Designing an antibody Fv against a basic helix of DNA polymerase subunit beta

A helix lined with lysines and arginines poses an awkward chemical problem. Its charges sit on long, flexible side chains that are comfortable in water, so a binder has to compensate for any water it displaces while finding some nonpolar surface to hold. The site here is such a helix, with its neighboring residues, on DNA polymerase subunit beta from the TACK group of archaea.

The target sequence, which may be a single domain of the protein: MKYDDILEEVKRYLGRLSKRVEVKEAYLFGSTARGDRLMSSDVDLLIISPSVENMRPDERIRLVHTAWKYRLPADIFILTPAEFEYLKDKSVVLRDASKYWVKIL

The starting Fv: VH: QVQLQESGPGLVKPSQTLSLTCSFSGFSLSTSNMGVGWIRQPSGKGLEWLAHIDDEDDTAYNPSLKSRLTISKDTSKNQVSLKITSVTAADTAVYFCAHINSLTRSFDYWGQGTLVTVSS VL: DIQMTQSTSSLSASVGDRVTITCRASQSKVTFPNWYQQKPGKAVKLLIYYASNLASGVPSRFSGSGSGTDYTLTISSLQQEDFATYFCQQSYEDIFTFGQGTKLEIK

Co-folded model of the target and the binder:
């Protein structure tokens, strides 16, 4: 599966998600963003949305995965802008990803 | 630069089907997050969304009019068409087509509109 | 369906005034109104998207704000070219509805 095909599907996914929430920013990370993708690698997405402020974590999980229709598995995380600012230097995952992630939106 | 132009019959008799075509340039419905919608405005009144279709063939219709509306696209010709069946005088309006940004769900570029009059 | 209500159909103001146009949603679900300007003989123009984001090429005197059910469009210093009808619009779950419009007239 080529990177450009994954990128196009992620863009379409973000359009579908926007029917329910504002999508302010989105980042592709993990092996797909680094360019060292294996055939079985998940697609890793970070989405920033002010619309999820009042959503419990389980509601967020359902929201972000309901719109995902691509055949590859995805790990999709959604944060408010405030949560993103708080966590981006405190989370090992976000600090590492921020060194190479691809801003889609 | 994005441009859209509506074409339609001008005058339609009651009970007939109104057919509208939106021809556009500067974007393609083969590109992610692109859509085209139809909005109408009766003289002196507000805007009423009718339908839209996007790059994934996802369609949506105004629920109050859904049984009378059909939207379709021809991606290779950069055209979107709308049909409204069983027209009455209430369907007399200016009809606009507009580009939809699927990420913001906004009509960010509009045509100039075409007047359709339903008259016996 | 989420209804959008612009309770003021017509508003008069003078050049230089601060003008506020309001829009109320019938439900507090995720509703991010976009704002449009319509002038006779011109294409309808997107001003604000997602309640508060200024569209490209729109003068900075325009701003949007609000949350929940109550939203506003503000023109900080009204100019001659701002005479128009202004519409809000929401799109929750792909059903689009417009407010009735507010016509802005200069005294």
């Amino acid at each position: 599966m080529k990177y450009d095909d994954i990128l196009e599907e992620v863009k379409r996914y973000l359009g579908r998600l926007s029917k329910r929430v504002e999508v302010k920013e989105a980042y592709l990370f993990g092996s797909t963003a680094r360019g060292d993708r294996l055939m079985s690698s998940d697609v890793d997405l970070l989405i920033i949305s002010p619309s999820v402020e009042n959503m419990r974590p389980d509601e967020r999980i359902r929201l972000v995965h309901t719109a995902w229709k691509y055949r590859l598995p995805a790990d999709i995380f959604i944060l408010t802008p405030a949560e993103f600012e708080y966590l981006k230097d405190k989370s090992v995952v976000l600090r590492d990803a921020s060194k190479y992630w691809v801003k889609i939106l | 630069q994005v441009q859209l132009q509506e074409s339609g019959p001008g005058l339609v008799k009651p009970s007939q089907t109104l057919s509208l075509t939106c021809s556009f340039s500067g974007f393609s419905l083969s590109t992610s997050n692109m859509g085209v919608g139809w909005i109408r405005q009766p003289s002196g009144k507000g805007l009423e969304w009718l339908a839209h279709i996007d790059d994934e063939d996802d369609t949506a219709y105004n629920p109050s009019l859904k049984s009378r509306l059909t939207i379709s696209k021809d991606t290779s010709k950069n055209q979107v068409s709308l049909k409204i069946t069983s027209v009455t005088a209430a369907d007399t309006a200016v009809y606009f087509c507009a580009h939809i940004n699927s990420l913001t769900r906004s009509f960010d570029y509009w045509g100039q509109g075409t007047l359709v009059t339903v008259s016996s | 369906d989420i209804q959008m209500t612009q309770s003021t159909s017509s508003l008069s103001a003078s050049v230089g005034d601060r003008v506020t146009i309001t829009c109320r949603a019938s439900q507090s679900k995720v509703t991010f109104p976009n704002w449009y300007q319509q002038k006779p003989g011109k294409a309808v123009k997107l001003l604000i998207y997602y309640a508060s984001n200024l569209a490209s090429g729109v003068p900075s005197r325009f701003s949007g704000s609000g949350s929940g059910t109550d939203y506003t469009l503000t023109i900080s210093s009204l100019q001659q070219e701002d005479f128009a009808t202004y519409f809000c619009q929401q799109s929750y779950e792909d059903i689009f509805t417009f407010g009735q419009g507010t016509k802005l007239e200069i005294k």

HC and LC mark the binder's heavy and light chains, each numbered sequentially rather than by an antibody scheme. Every structure and binding outcome here is computed, with no measurement behind it. Each variant is built from and compared with the best design so far, called the reference.

The first variant combines HC S102→A with LC V30→Y, F32→L and D94→L, and the predicted effect is strongly negative. In the reference, LC D94 forms a salt bridge with target K19, LC F32 rests against target E22 and S51, and the backbone of HC S102 hydrogen-bonds to target S18. LC V30 has no lasting contact. Leucine cannot replace the salt bridge, which is one plausible cost, but the variant cannot be placed reliably and the mutations cannot be judged separately.

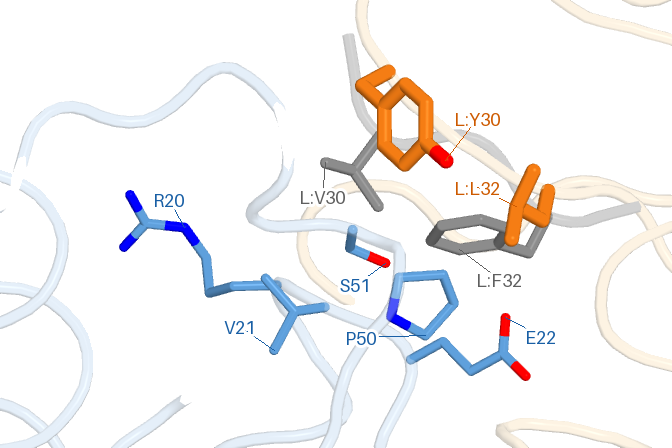
LC F32→L and V30→Y laid onto the reference pose near target R20, V21, E22, P50 and S51, with old side chains gray, new ones orange and target residues blue. Dashes in these pictures mark polar contacts in a single prediction; the text counts only contacts that most of the models share.

HC L103→P, alone in CDR-H3, is predicted to diminish binding sharply. The leucine lies against target L14 and L105, a hydrophobic patch among the charges, and with proline no dependable pose emerges. Proline has less reach, lacks a backbone NH and restricts the loop's shape, so the damage could come from packing, backbone geometry or both.

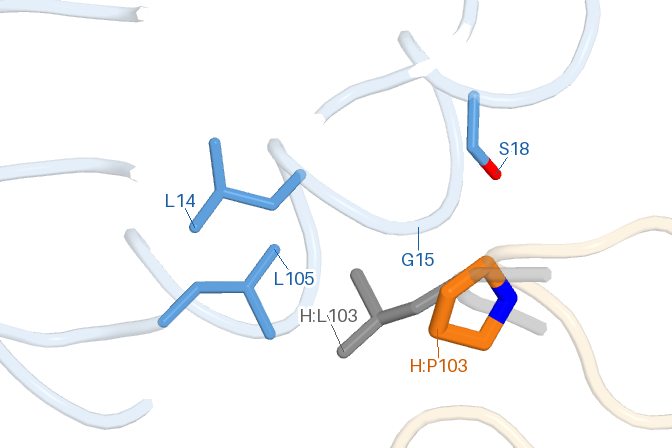
HC L103→P beside target L14, G15, S18 and L105.

With LC Y50→H in CDR-L2, the modelled interaction gets stronger, and this variant becomes the reference. Both rings lie against target E22. Elsewhere, the backbone hydrogen bond to target S18 passes from HC S102 to HC L103. The smaller polar ring may suit the glutamate's surroundings and let CDR-H3 settle differently.

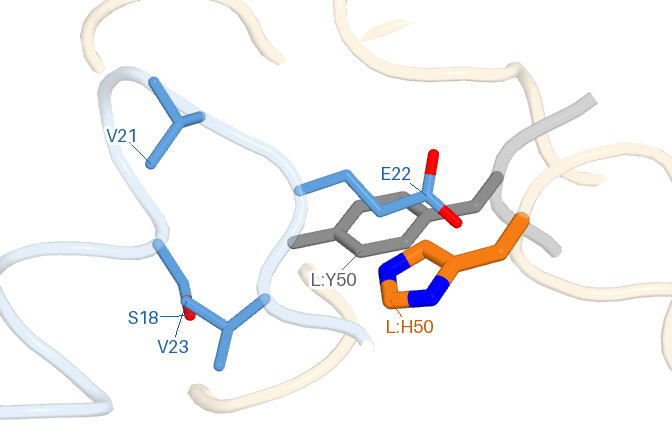
LC Y50→H with target S18, V21, E22 and V23.

Combining HC S32→W, N33→R, L103→S and R105→Y makes the modelled interaction much weaker. In the reference's CDR-H1, HC S32 hydrogen-bonds to target E8 and R12, and HC N33 to the backbone of target K11. In CDR-H3, HC L103 touches target L14, while HC R105 bonds to the backbone of target G15. The variant has no trustworthy pose, but losing the leucine and crowding the helix with large side chains are both reasonable suspects.

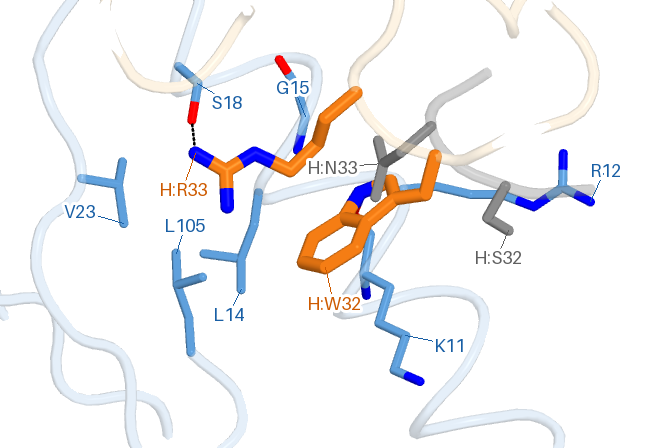
HC S32→W and N33→R, with target residues including K11, R12, L14 and G15.

HC N33→E and L103→D, together with LC T31→M and E93→R, have a large negative predicted effect. LC E93 in CDR-L3 normally pairs with target R20, which LC T31 only grazes. Arginine would turn that pairing into repulsion, and aspartate at HC 103 would bring a charge up to the nonpolar target L14. Both explanations are inferences from the old contacts, since the new complex is too uncertain to read.

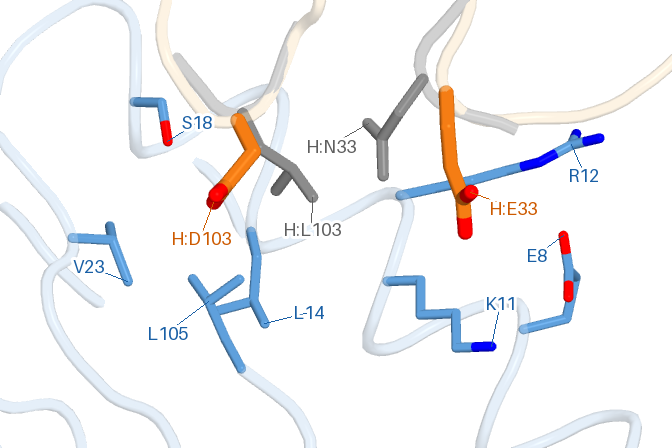
HC L103→D and N33→E laid onto the reference pose, with target residues including E8, K11, L14 and L105.

The set HC S32→K, N33→L and R105→F is predicted to diminish binding greatly, even with HC L103 intact. Leucine and phenylalanine side chains cannot make the old hydrogen bonds to the target backbone at K11 and G15, and lysine adds positive charge near target R12. Any of these could contribute, and there is no reliable pose to distinguish them.

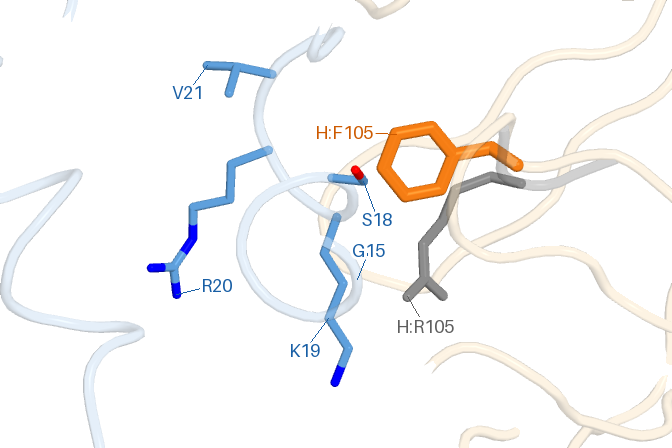
HC R105→F laid onto the reference pose near target G15, S18, K19, R20 and V21.

HC I100→L and R105→Q, with LC V30→I and F32→M, are predicted to boost binding, and all four are carried forward. Glutamine at HC 105 gives up the hydrogen bond to target G15 and lies against target S18 and K19, so that bond appears dispensable. LC M32 keeps the phenylalanine's contact with target E22 but not the one with P50. HC 100 and LC 30 have no persistent contact before or after. Removing a positive charge beside target K19 may help, although no variant isolates that mutation.

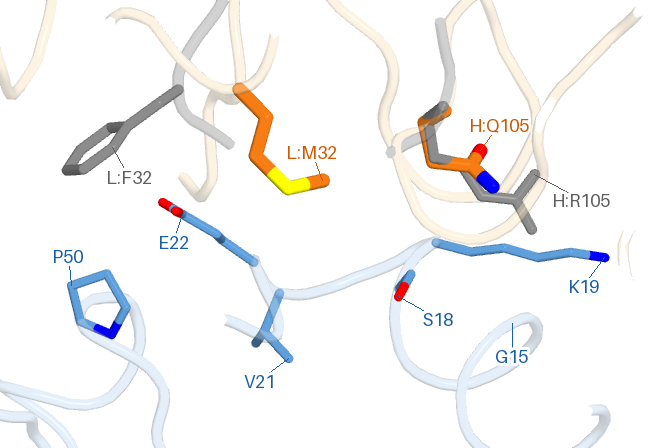
HC R105→Q and LC F32→M with target G15, S18, K19, V21, E22 and P50.

For HC S32→I, N33→G and N101→F plus LC M32→V, the predicted effect is strongly negative. Isoleucine touches target E8, K11 and R12 without serine's hydrogen bonds, and glycine loses the bond to the target K11 backbone. HC 101 stays out of steady contact, LC V32 still meets target E22, and LC T31 gains contact with target R20. The added packing evidently does not offset the costs, which may include a more flexible CDR-H1.

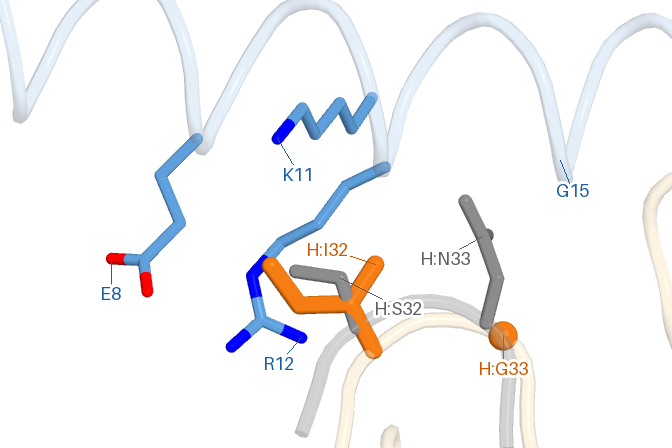
HC S32→I and N33→G beside target E8, K11, R12 and G15.

HC T59→K in CDR-H2 leaves predicted binding about the same, so the reference stands. Neither residue makes a lasting contact with the target. That probably explains why an extra positive charge is tolerated here despite the basic site.

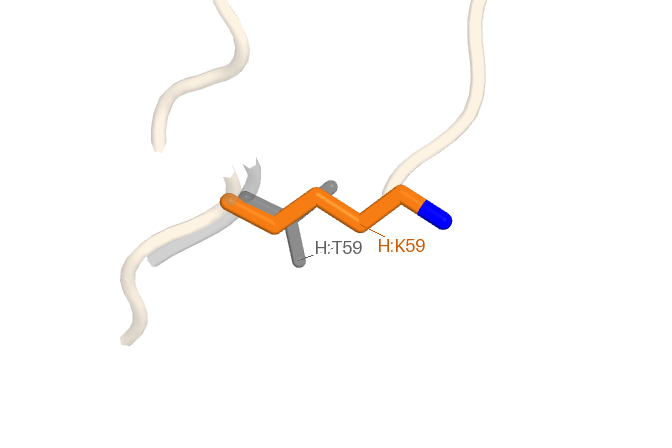
HC T59→K, with no target residue close enough to be drawn.

The modelled interaction gets weaker with LC H50→N. Asparagine still touches target E22, so the contacts alone do not explain the loss. Given that histidine also outperforms tyrosine, a compact ring may fit this spot better than either a small amide or a longer phenol.

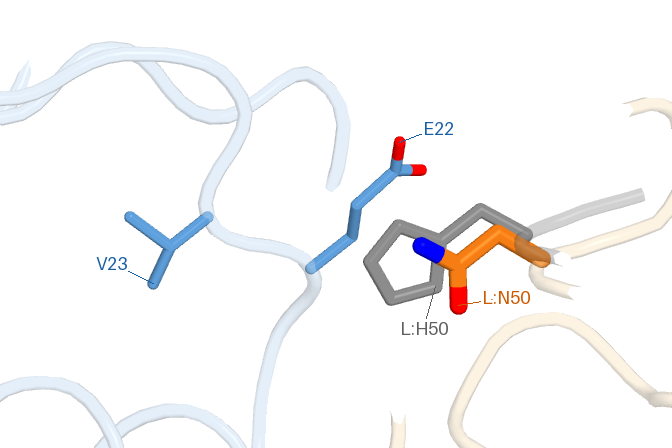
LC H50→N next to target E22 and V23.

Making HC N33→T and D54→E along with LC H50→W is predicted to diminish binding substantially. Tryptophan reaches beyond target E22 to V23 and K24, HC E54 forms a salt bridge with target K19, and HC E56 gains one with target R12. However, HC D58 loses its own bridge to target K19, HC S32 loses its bond to target R12, and HC T33 touches target K11 without bonding to its backbone. New contacts can come at the expense of existing ones, and the two acids may be competing for one lysine.

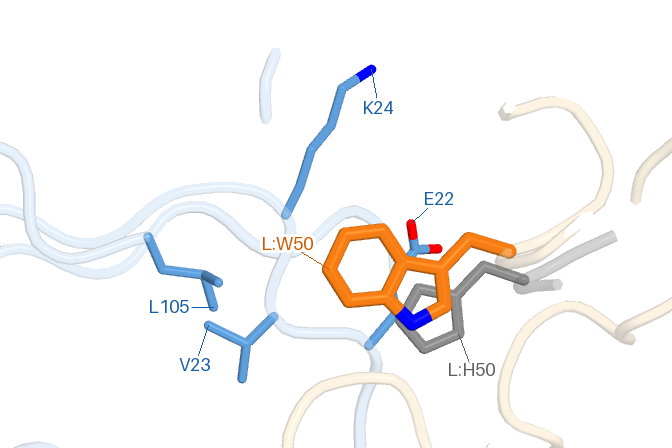
LC H50→W with target E22, V23, K24 and L105.

With HC S32→T, D58→Y and S102→I plus LC H50→T, the modelled interaction becomes far weaker. HC Y58 only brushes target K19, whose salt bridge passes to HC D54. LC T50 scarcely reaches target E22, and HC Q105 loses contact with target S18. Those losses seem to outweigh what HC T32 offers by bonding to target E8 and leaning on the helix, or HC I102 by resting on target G15.

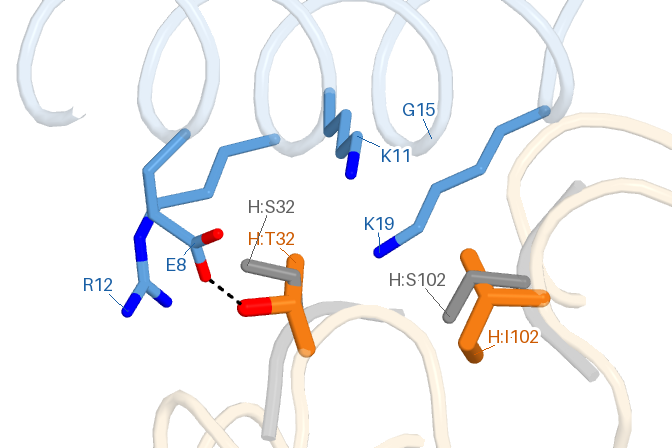
HC S32→T and S102→I near target E8, K11, R12, G15 and K19.

The predicted effect of HC S32→I, L103→D and Q105→L is heavily negative. These mutations remove the hydroxyl that bonds to target E8 and R12, the leucine on target L14, and the amide beside target S18 and K19. No convincing pose results. As with every other replacement of HC L103, loss of the hydrophobic contact is a likely contributor.

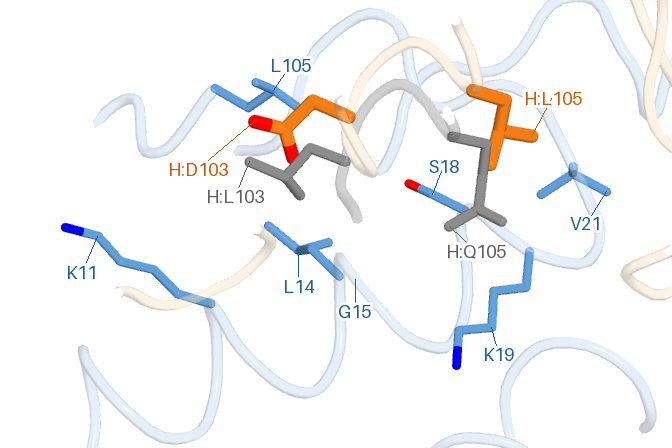
HC L103→D and Q105→L, with target residues including L14, S18, K19 and L105.

HC T59→K returns alongside LC T31→A and P33→Y, and the predicted effect is positive, making this the new reference. None of the three positions holds a steady target contact before or after. Nearby, LC M32 gains contact with target K19 while LC Y92 loses contact with target R20. Since HC T59→K is neutral alone, a reshaping of CDR-L1 is a plausible cause, though the contacts do not settle it.

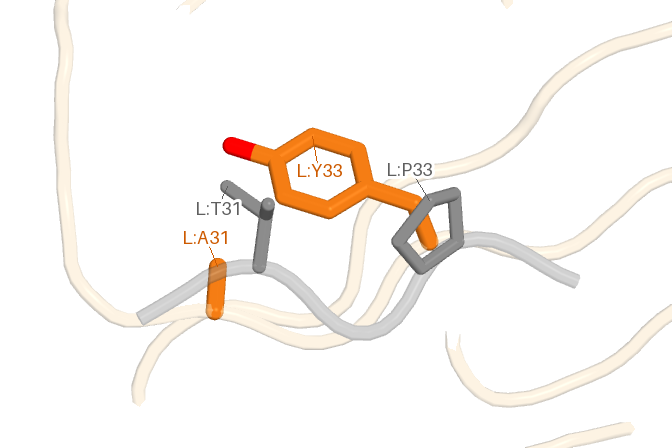
LC T31→A and P33→Y, with no target residue near enough to be shown.

HC S32→A has an essentially neutral predicted effect and is not kept. Alanine loses the hydrogen bonds to target E8 and R12 but still lies against R12. Those bonds may be worth little more than the bonds to water they replace, so their loss alone is a poor explanation for the earlier setbacks involving this position.

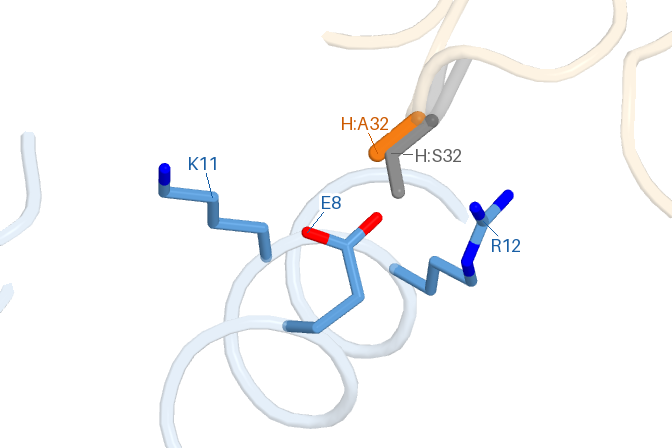
HC S32→A beside target E8, K11 and R12.

HC E56→L in CDR-H2 is predicted to diminish binding. The glutamate lies along target R12 and forms a salt bridge with target R16, whereas leucine hardly meets either. The neighboring HC D55 also loses its bridge to target R12, which suggests that the glutamate both supplies a charge and helps position the acidic loop.

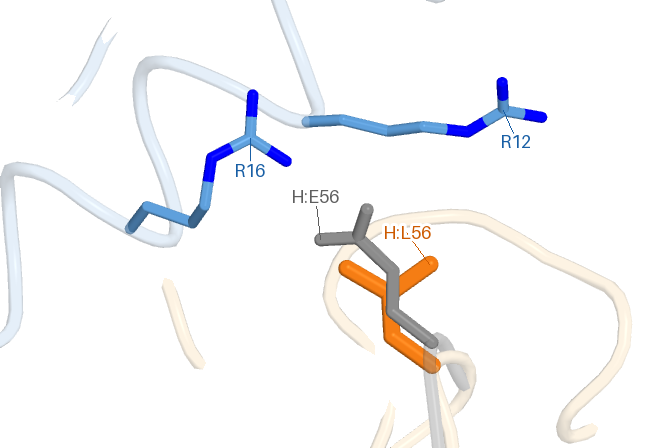
HC E56→L with target R12 and R16.

The best design overall carries HC T59→K, I100→L and R105→Q, with LC V30→I, T31→A, F32→M, P33→Y and Y50→H. Its modelled interaction is much stronger than that of the starting Fv, and its interface is predicted with confidence.

Its sequence: VH: QVQLQESGPGLVKPSQTLSLTCSFSGFSLSTSNMGVGWIRQPSGKGLEWLAHIDDEDDKAYNPSLKSRLTISKDTSKNQVSLKITSVTAADTAVYFCAHLNSLTQSFDYWGQGTLVTVSS VL: DIQMTQSTSSLSASVGDRVTITCRASQSKIAMYNWYQQKPGKAVKLLIYHASNLASGVPSRFSGSGSGTDYTLTISSLQQEDFATYFCQQSYEDIFTFGQGTKLEIK

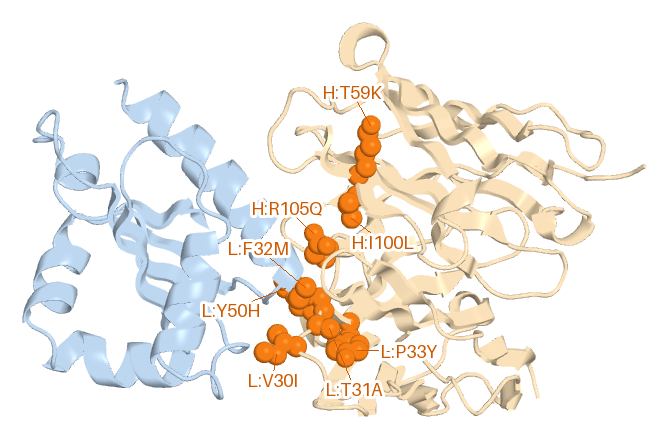
The whole final complex, with the target pale blue, the binder pale orange and the side chains that differ from the start as orange spheres.

The predictions favor a binder that meets this helix with well-placed acids and a hydrophobic anchor. HC D55 and E56 pair with target R12 and R16, while HC D58 and LC D94 share target K19. HC L103 covers target L14 and L105 and bonds through its backbone to target S18. Single mutations support the glutamate at HC 56 and the leucine at HC 103, while the case for the other acids rests on contacts or combined mutations. HC N33 and LC E93 add hydrogen bonds to the target backbone at K11 and K19, respectively.

Around that core, the predictions favor histidine at LC 50 against target E22 and a small residue, serine or alanine, at HC 32. With less certainty about each one's share, they also favor neutral glutamine at HC 105 beside target K19, and nonpolar isoleucine and methionine at LC 30 and 32, which end up against target V21. They argue against proline or polar residues at HC 103, against trading the salt-bridging acids for hydrophobic side chains, and against adding bulk for extra contacts when it disturbs the existing polar network.